# Mutations in a minibinder designed against a DUF6958 family protein

The target is a DUF6958 family protein from Jannaschia.

Target sequence: MTERIPCRTPANPEGGTSNIPAWKYDAFARAIRAALADGPMRQAEVKDAAAAHLTDEERAAMGSLGWHATTVRLEMEVRGDLRRLPGAPVRVALP

Starting minibinder: NSIIKILIKIVKILLIIVTKIIIIIRKFMEKMDEEEAEAKKKGGKESEEEKREKAIIDRFMERFLYFMLRIQGILKKILKKLEKLLEEEKKLQ

Every structure and binding effect described here is a computational prediction, not a measurement.

## 1. p.Arg26Leu/p.Gln72Glu/p.Leu85Gln

With p.Arg26Leu/p.Gln72Glu/p.Leu85Gln, predicted binding is improved over the start. In binder helix 1, Arg26 hydrogen-bonds to target Ser18 and the Cys7 backbone and touches Thr9, whereas Leu26 simply rests against Ser18. In helix 2, Glu72 retains glutamine's contact with target Ala11 and adds a hydrogen bond to Thr9. Position 85 has no stable target contact either way. The binder also shifts, bringing its Leu15 against target Asn12, so no single mutation can be credited. This variant becomes the working design, the baseline for comparison.

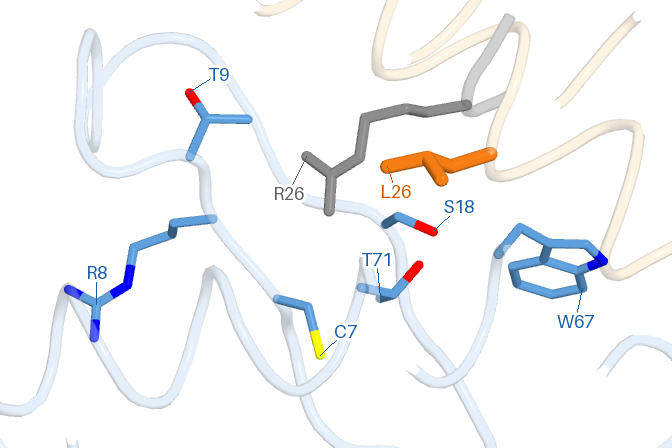
Binder p.Arg26Leu near target Cys7, Thr9, Ser18 and Trp67, with the old side chain gray, the new one orange and target residues blue. Only one of the repeated predictions is pictured each time, with dashes for its possible hydrogen bonds; the description keeps to bonds found in a majority of the models.

## 2. p.Glu34Lys/p.Asp58Ser/p.Glu72Gln

The variant p.Glu34Lys/p.Asp58Ser/p.Glu72Gln greatly reduces predicted binding and yields no reliable pose. It removes three acidic binder residues: Glu34, which pairs with target Arg4; Asp58, which grazes Ser64; and Glu72, which hydrogen-bonds to Thr9. A lysine facing Arg4 could turn attraction into repulsion, though the effects cannot be separated. The working design stands.

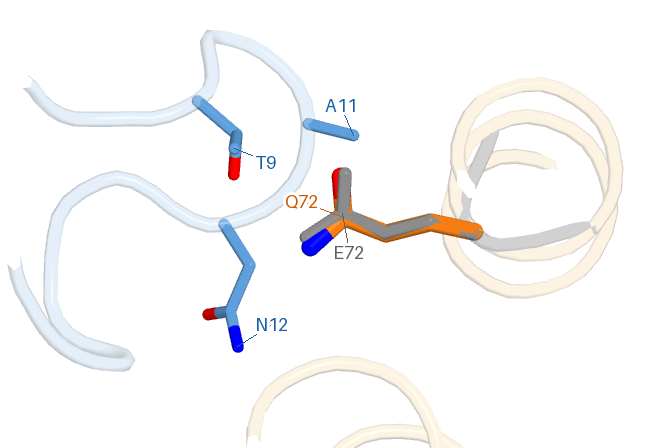
Binder p.Glu72Gln near target Thr9, Ala11 and Asn12, with the variant overlaid on the earlier pose.

## 3. p.Asp33Arg

On its own, p.Asp33Arg leaves predicted binding sharply reduced, with no dependable placement of the binder. Asp33, in binder helix 1, lies against target Gly63 and Trp67 and hydrogen-bonds to the Ser64 backbone. This loop edge probably suits a short hydrogen-bond acceptor, a role that long, positive arginine cannot fill. Asp33 is retained.

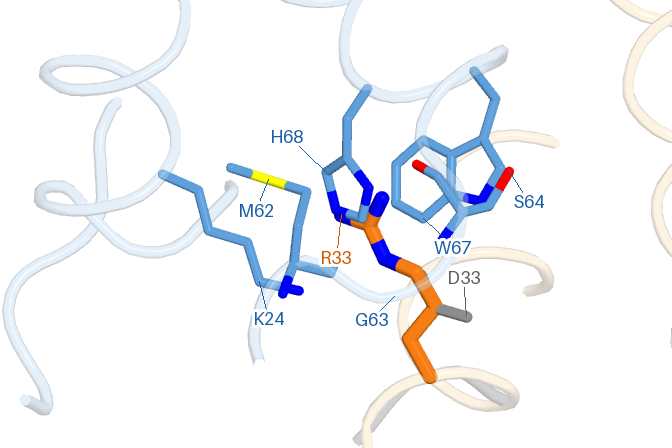
Binder p.Asp33Arg near target Lys24, Gly63, Ser64 and Trp67, with the variant superimposed on the earlier pose.

## 4. p.Leu15Ala/p.Thr19His

For p.Leu15Ala/p.Thr19His, predicted binding is reduced. Both helix 1 positions meet target Asn12 in the working design. Alanine at 15 loses that contact, and His19, while still touching Asn12, trades threonine's hydrogen bond to it for one to the target's Gly15 backbone. A looser hold on this loop may account for the result, and neither mutation is kept.

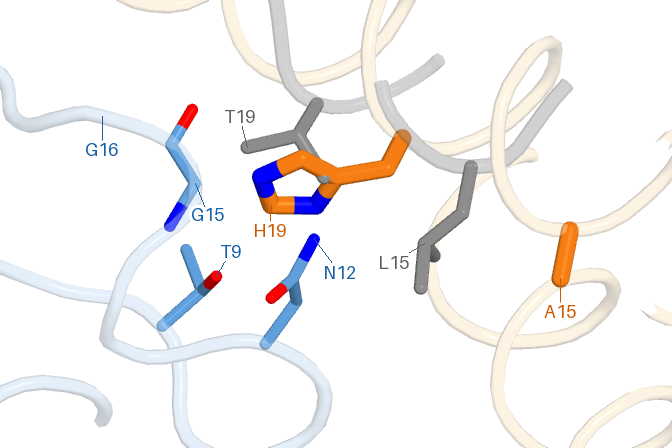
Binder p.Leu15Ala/p.Thr19His with target Thr9, Asn12, Gly15 and Gly16.

## 5. p.Leu15Ile

Introducing p.Leu15Ile reduces predicted binding. Both residues at this binder position touch target Asn12, so the contacts offer no explanation. Isoleucine branches closer to the backbone and may fit the helix less comfortably. Leu15 stays.

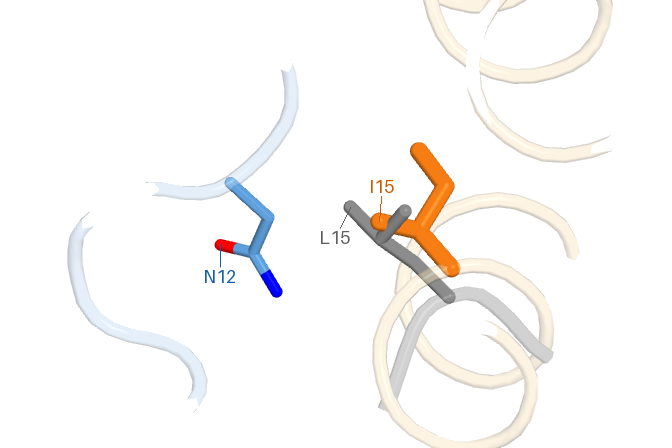
Binder p.Leu15Ile beside target Asn12.

## 6. p.Leu15Ile/p.Leu26Met

The pair p.Leu15Ile/p.Leu26Met gives reduced predicted binding. Binder Ile15 still meets target Asn12, while the longer, flexible Met26 reaches beyond Ser18 to Trp67 and Thr71 on a target helix. Since Ile15 is unfavorable alone, methionine's own effect is uncertain, but its wider contact does not rescue the variant, which is set aside.

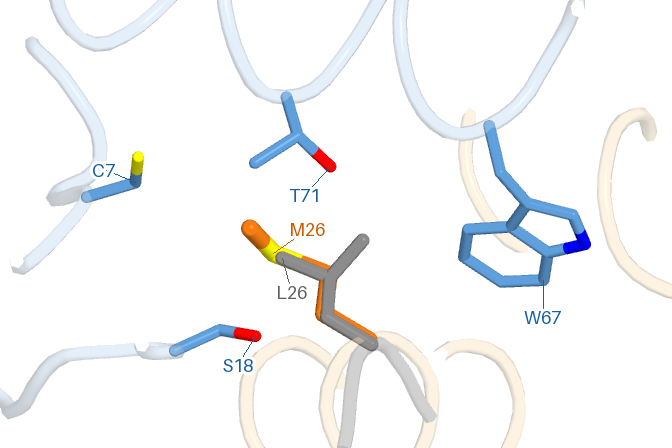
Binder p.Leu26Met among target Cys7, Ser18, Trp67 and Thr71.

## 7. p.Ile23Thr/p.Glu62Ser

With p.Ile23Thr/p.Glu62Ser, predicted binding is strongly reduced. Binder Ile23 lies against target Gly16 and Thr17, and Glu62 against Gly66; their smaller replacements only brush the target. The pose moves, and binder Leu15 loses its contact with target Asn12, as Thr19 does its hydrogen bond. Shortening side chains on both helices plausibly unseats the binder. Neither mutation is adopted.

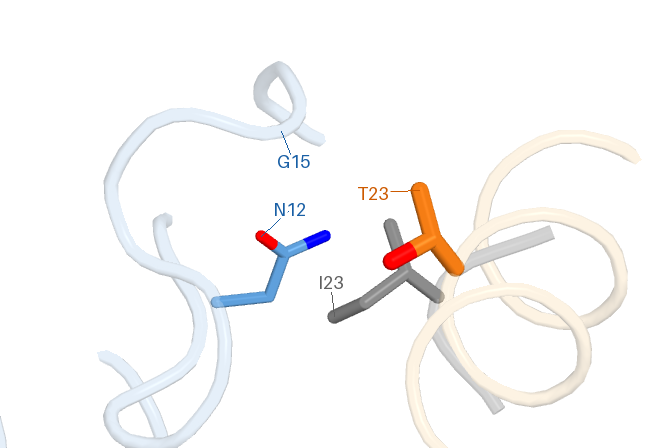
Binder p.Ile23Thr near target Asn12 and Gly15, with the earlier binder overlaid on the new pose.

## 8. p.Glu30Asn/p.Glu62Gln

Under p.Glu30Asn/p.Glu62Gln, predicted binding is reduced. Binder Glu30, in helix 1, forms a salt bridge with target Lys24, hydrogen-bonds to His68 and touches Trp67. The shorter, neutral Asn30 offers only a hydrogen bond to target Ser18. Binder Gln62 meets target Trp67 instead of Gly66. Losing the charge pair is a possible cause, though not an isolated one. Both glutamates remain.

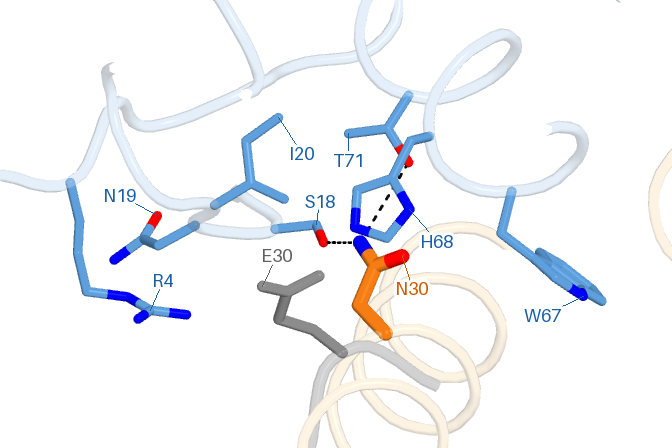
Binder p.Glu30Asn with target Ser18, Asn19, Trp67 and His68.

## 9. p.Leu15Val/p.Lys27Arg/p.Asp33Leu

Combining p.Leu15Val/p.Lys27Arg/p.Asp33Leu reduces predicted binding severely, and no trustworthy pose emerges. Within helix 1, valine shortens the side chain facing target Asn12, arginine replaces a lysine that only skims Thr17 and Ser18, and leucine cannot make aspartate's hydrogen bond to the Ser64 backbone. Replacements at 15 and 33 have each been unfavorable alone, so either position could contribute. The variant is dropped.

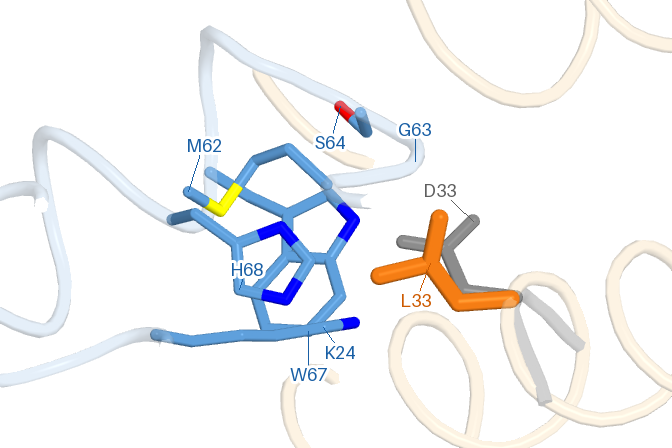
Binder p.Asp33Leu near target Gly63, Ser64 and Trp67, with the variant placed on the earlier pose.

## 10. p.Ile22Phe

The single mutation p.Ile22Phe greatly reduces predicted binding. Binder Ile22, in helix 1, hardly reaches target Thr9, whereas Phe22 presses against Trp67 and Thr71. Meanwhile, binder Leu15, Asp33 and Glu62 lose their contacts with target Asn12, Trp67 and Gly66, respectively. The ring appears to win its place at the expense of the surrounding fit, and isoleucine is kept.

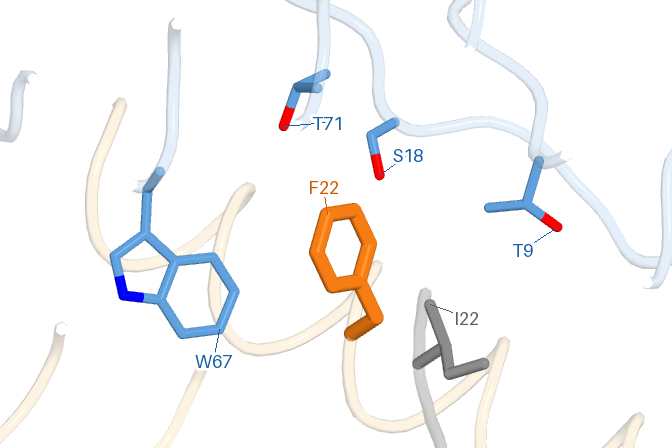
Binder p.Ile22Phe among target Thr9, Ser18, Trp67 and Thr71.

## 11. p.Leu65Phe/p.Leu69Ile/p.Lys76His

In the helix 2 variant p.Leu65Phe/p.Leu69Ile/p.Lys76His, predicted binding is reduced. Each position keeps its target partner: 65 with Thr70, 69 with Leu74 and 76 with Ala11. Phe65 also reaches target Trp67, and His76 hydrogen-bonds to the Ala11 backbone. Binder Lys77 now sits near target Arg84, a possibly repulsive pairing, but the contacts give no clear cause. The working design is retained.

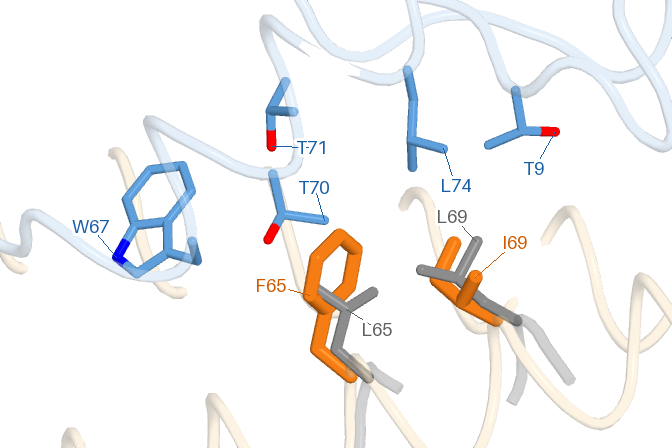
Binder p.Leu65Phe/p.Leu69Ile with target Trp67, Thr70, Thr71 and Leu74.

## 12. p.Ile23Asp/p.Glu30Gln

For p.Ile23Asp/p.Glu30Gln, predicted binding is heavily reduced and the binder's placement becomes uncertain. Aspartate puts a charge where hydrophobic Ile23 covers target Gly16 and Thr17, while glutamine removes the charge that binder Glu30 pairs with target Lys24. Either could be costly, and neither goes forward.

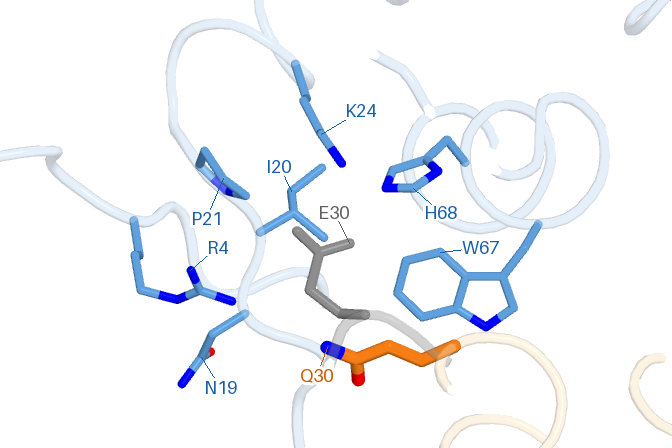
Binder p.Glu30Gln near target Lys24, Trp67 and His68.

## 13. p.Arg70Asp

With p.Arg70Asp, predicted binding is improved. Arg70, in binder helix 2, has no lasting target contact. Asp70 hydrogen-bonds to target Gln43 and the Val90 backbone and nestles against Ala88 and Pro89. A short acceptor seems well matched to the donors of this helix and loop. The binder also shifts: its Leu15 and Thr19 leave target Asn12, Ile23 takes their place, and Thr19 meets Ala11. This variant is the new working design.

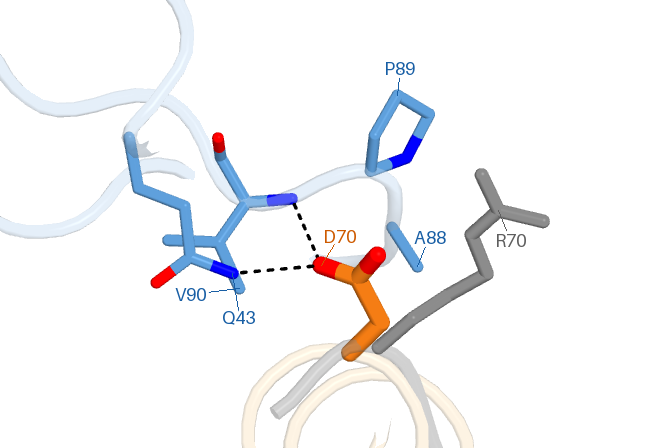
Binder p.Arg70Asp with target Gln43, Ala88, Pro89 and Val90, with the earlier binder superimposed on the new pose.

## 14. p.Glu62Asp

The mutation p.Glu62Asp sharply reduces predicted binding. In the current pose, binder Glu62 forms a salt bridge with target Lys47. Aspartate has the same charge but is one carbon shorter; it loses the bridge and only grazes target Gly66, Trp67 and Thr70. Binder Tyr66 also loses its backbone hydrogen bond to target Gln43. Reach therefore appears to matter, and charge alone is insufficient. Glu62 stays.

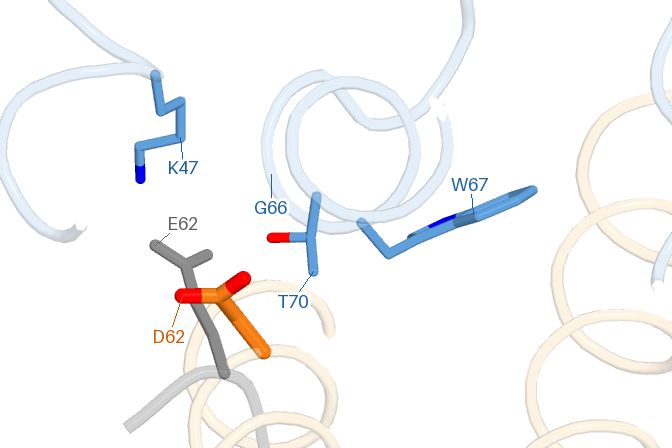
Binder p.Glu62Asp near target Lys47, Gly66, Trp67 and Thr70.

## 15. p.Glu72Tyr

Under p.Glu72Tyr, predicted binding is greatly reduced. Since the shift in variant 13, binder Glu72 pairs with target Arg84. Neutral Tyr72 rests on target Ala11 instead, which apparently cannot compensate for the lost salt bridge. A preference for an acid here also fits variants 1 and 2, although those involve other mutations and earlier poses. Glu72 is retained.

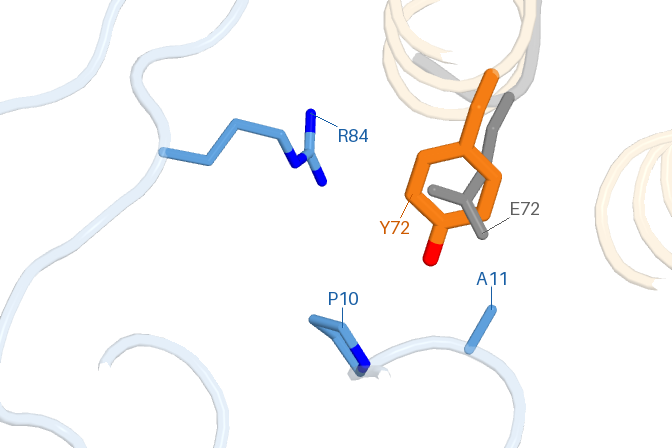
Binder p.Glu72Tyr with target Pro10, Ala11 and Arg84.

## 16. p.Leu26Lys/p.Asp33Val

Together, p.Leu26Lys/p.Asp33Val reduce predicted binding. Binder Lys26 preserves the position's backbone hydrogen bond to target Trp67, adds a hydrogen bond to Thr71 and touches Thr9 and Leu74. Binder Val33 meets target Trp67 but gives up aspartate's bond to the Ser64 backbone. That loss, or a partly buried lysine charge, may outweigh the added contacts. The pair is not kept.

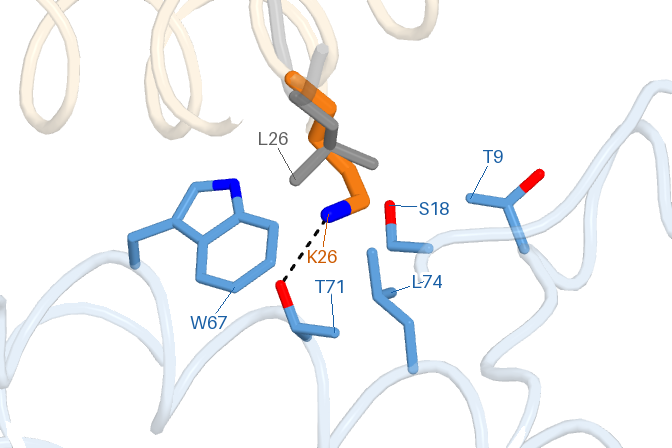
Binder p.Leu26Lys among target Thr9, Trp67, Thr71 and Leu74.

## 17. p.Asp58Ser/p.Gly73Gln

For p.Asp58Ser/p.Gly73Gln, predicted binding is strongly reduced. Binder position 58 makes only glancing contact near target Ser64 with either residue. Further along helix 2, Gly73 lies just within reach of target Gly87, whereas Gln73 meets Arg84. The pose shifts, returning binder Leu15 and Thr19 to target Asn12. The added bulk may displace the helix, but Ser58 also appears in the unfavorable variant 2, so the cause is unresolved. Both mutations are discarded.

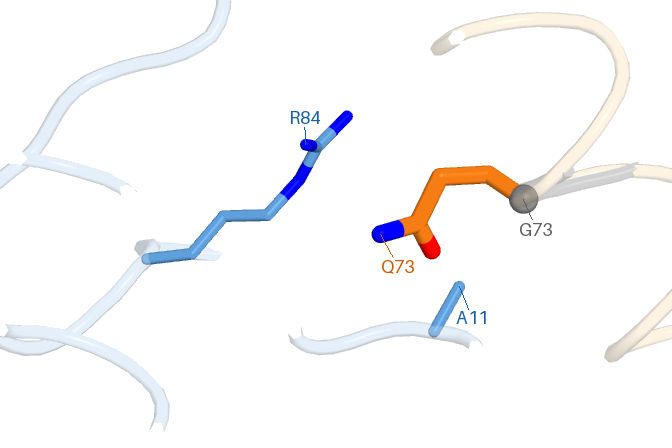
Binder p.Gly73Gln near target Ala11 and Arg84, with the earlier binder overlaid on the new pose.

## 18. p.Thr19Ile/p.Tyr66Leu

With p.Thr19Ile/p.Tyr66Leu, predicted binding is improved. Binder Ile19 touches target Ala11, as threonine does. Binder Leu66, like tyrosine, lies against target Gln43 and Ala44 and hydrogen-bonds to Gln43 through its backbone. A few neighboring contacts lapse, so the contacts do not explain the gain. Purely nonpolar side chains may suit these small alanine surfaces, but neither mutation is tested alone. Both are carried forward.

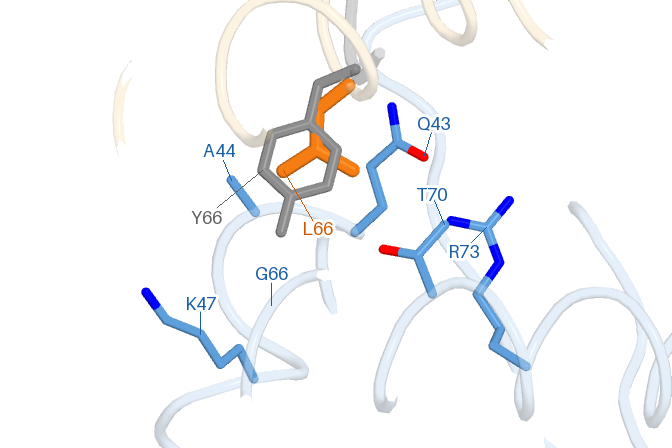
Binder p.Tyr66Leu with target Gln43, Ala44, Lys47 and Thr70.

## The final design

Variant 18 is the best design overall, carrying p.Thr19Ile/p.Arg26Leu/p.Tyr66Leu/p.Arg70Asp/p.Gln72Glu/p.Leu85Gln. Its predicted binding is greatly improved over the start, and its interface is modelled with confidence.

Final sequence: NSIIKILIKIVKILLIIVIKIIIIILKFMEKMDEEEAEAKKKGGKESEEEKREKAIIDRFMERFLLFMLDIEGILKKILKKLEKQLEEEKKLQ

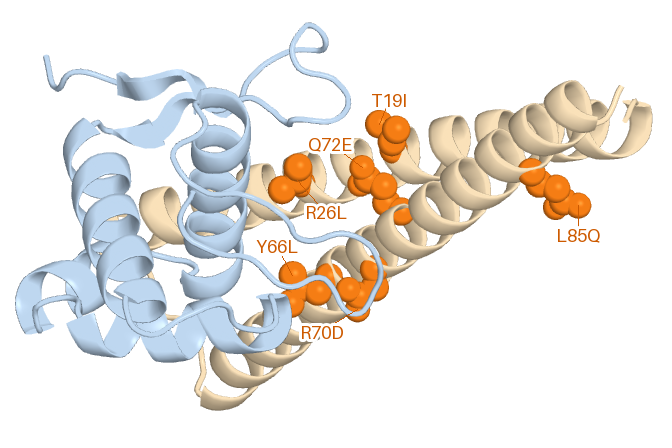
The final complex, with the target pale blue, the binder pale orange and side chains that differ from the start as orange spheres.

## What the predictions favor against this target

The predictions favor precisely placed acids on the binder. Glu62 reaches target Lys47, Glu72 pairs with Arg84, Asp70 bonds to Gln43 and the Val90 backbone, and Asp33 bonds to the Ser64 backbone. Each is supported by a single-mutation variant. Glu30, at target Ser18 and Trp67, and Asp58, at Ser64, are also worth keeping, though they are changed only in combinations.

Around these acids, the preferred binder side chains are nonpolar and moderate in size: Ile19 at target Ala11, Ile23 at Asn12, Leu26 beside Trp67, Leu65 at Thr70 and Leu66 at Gln43 and Ala44. The evidence here comes from combined mutations. Binder Met29 at target Trp67 and Ile74 at Ala88 also contribute contacts but are untested.

The predictions argue against arginine at binder positions 33 and 70, a shorter acid at 62, phenylalanine at 22 and tyrosine at 72. New contacts with target Trp67 repeatedly accompany reduced predicted binding, so adding bulk there is a poor trade if it disturbs the polar contacts that appear to hold both helices in place.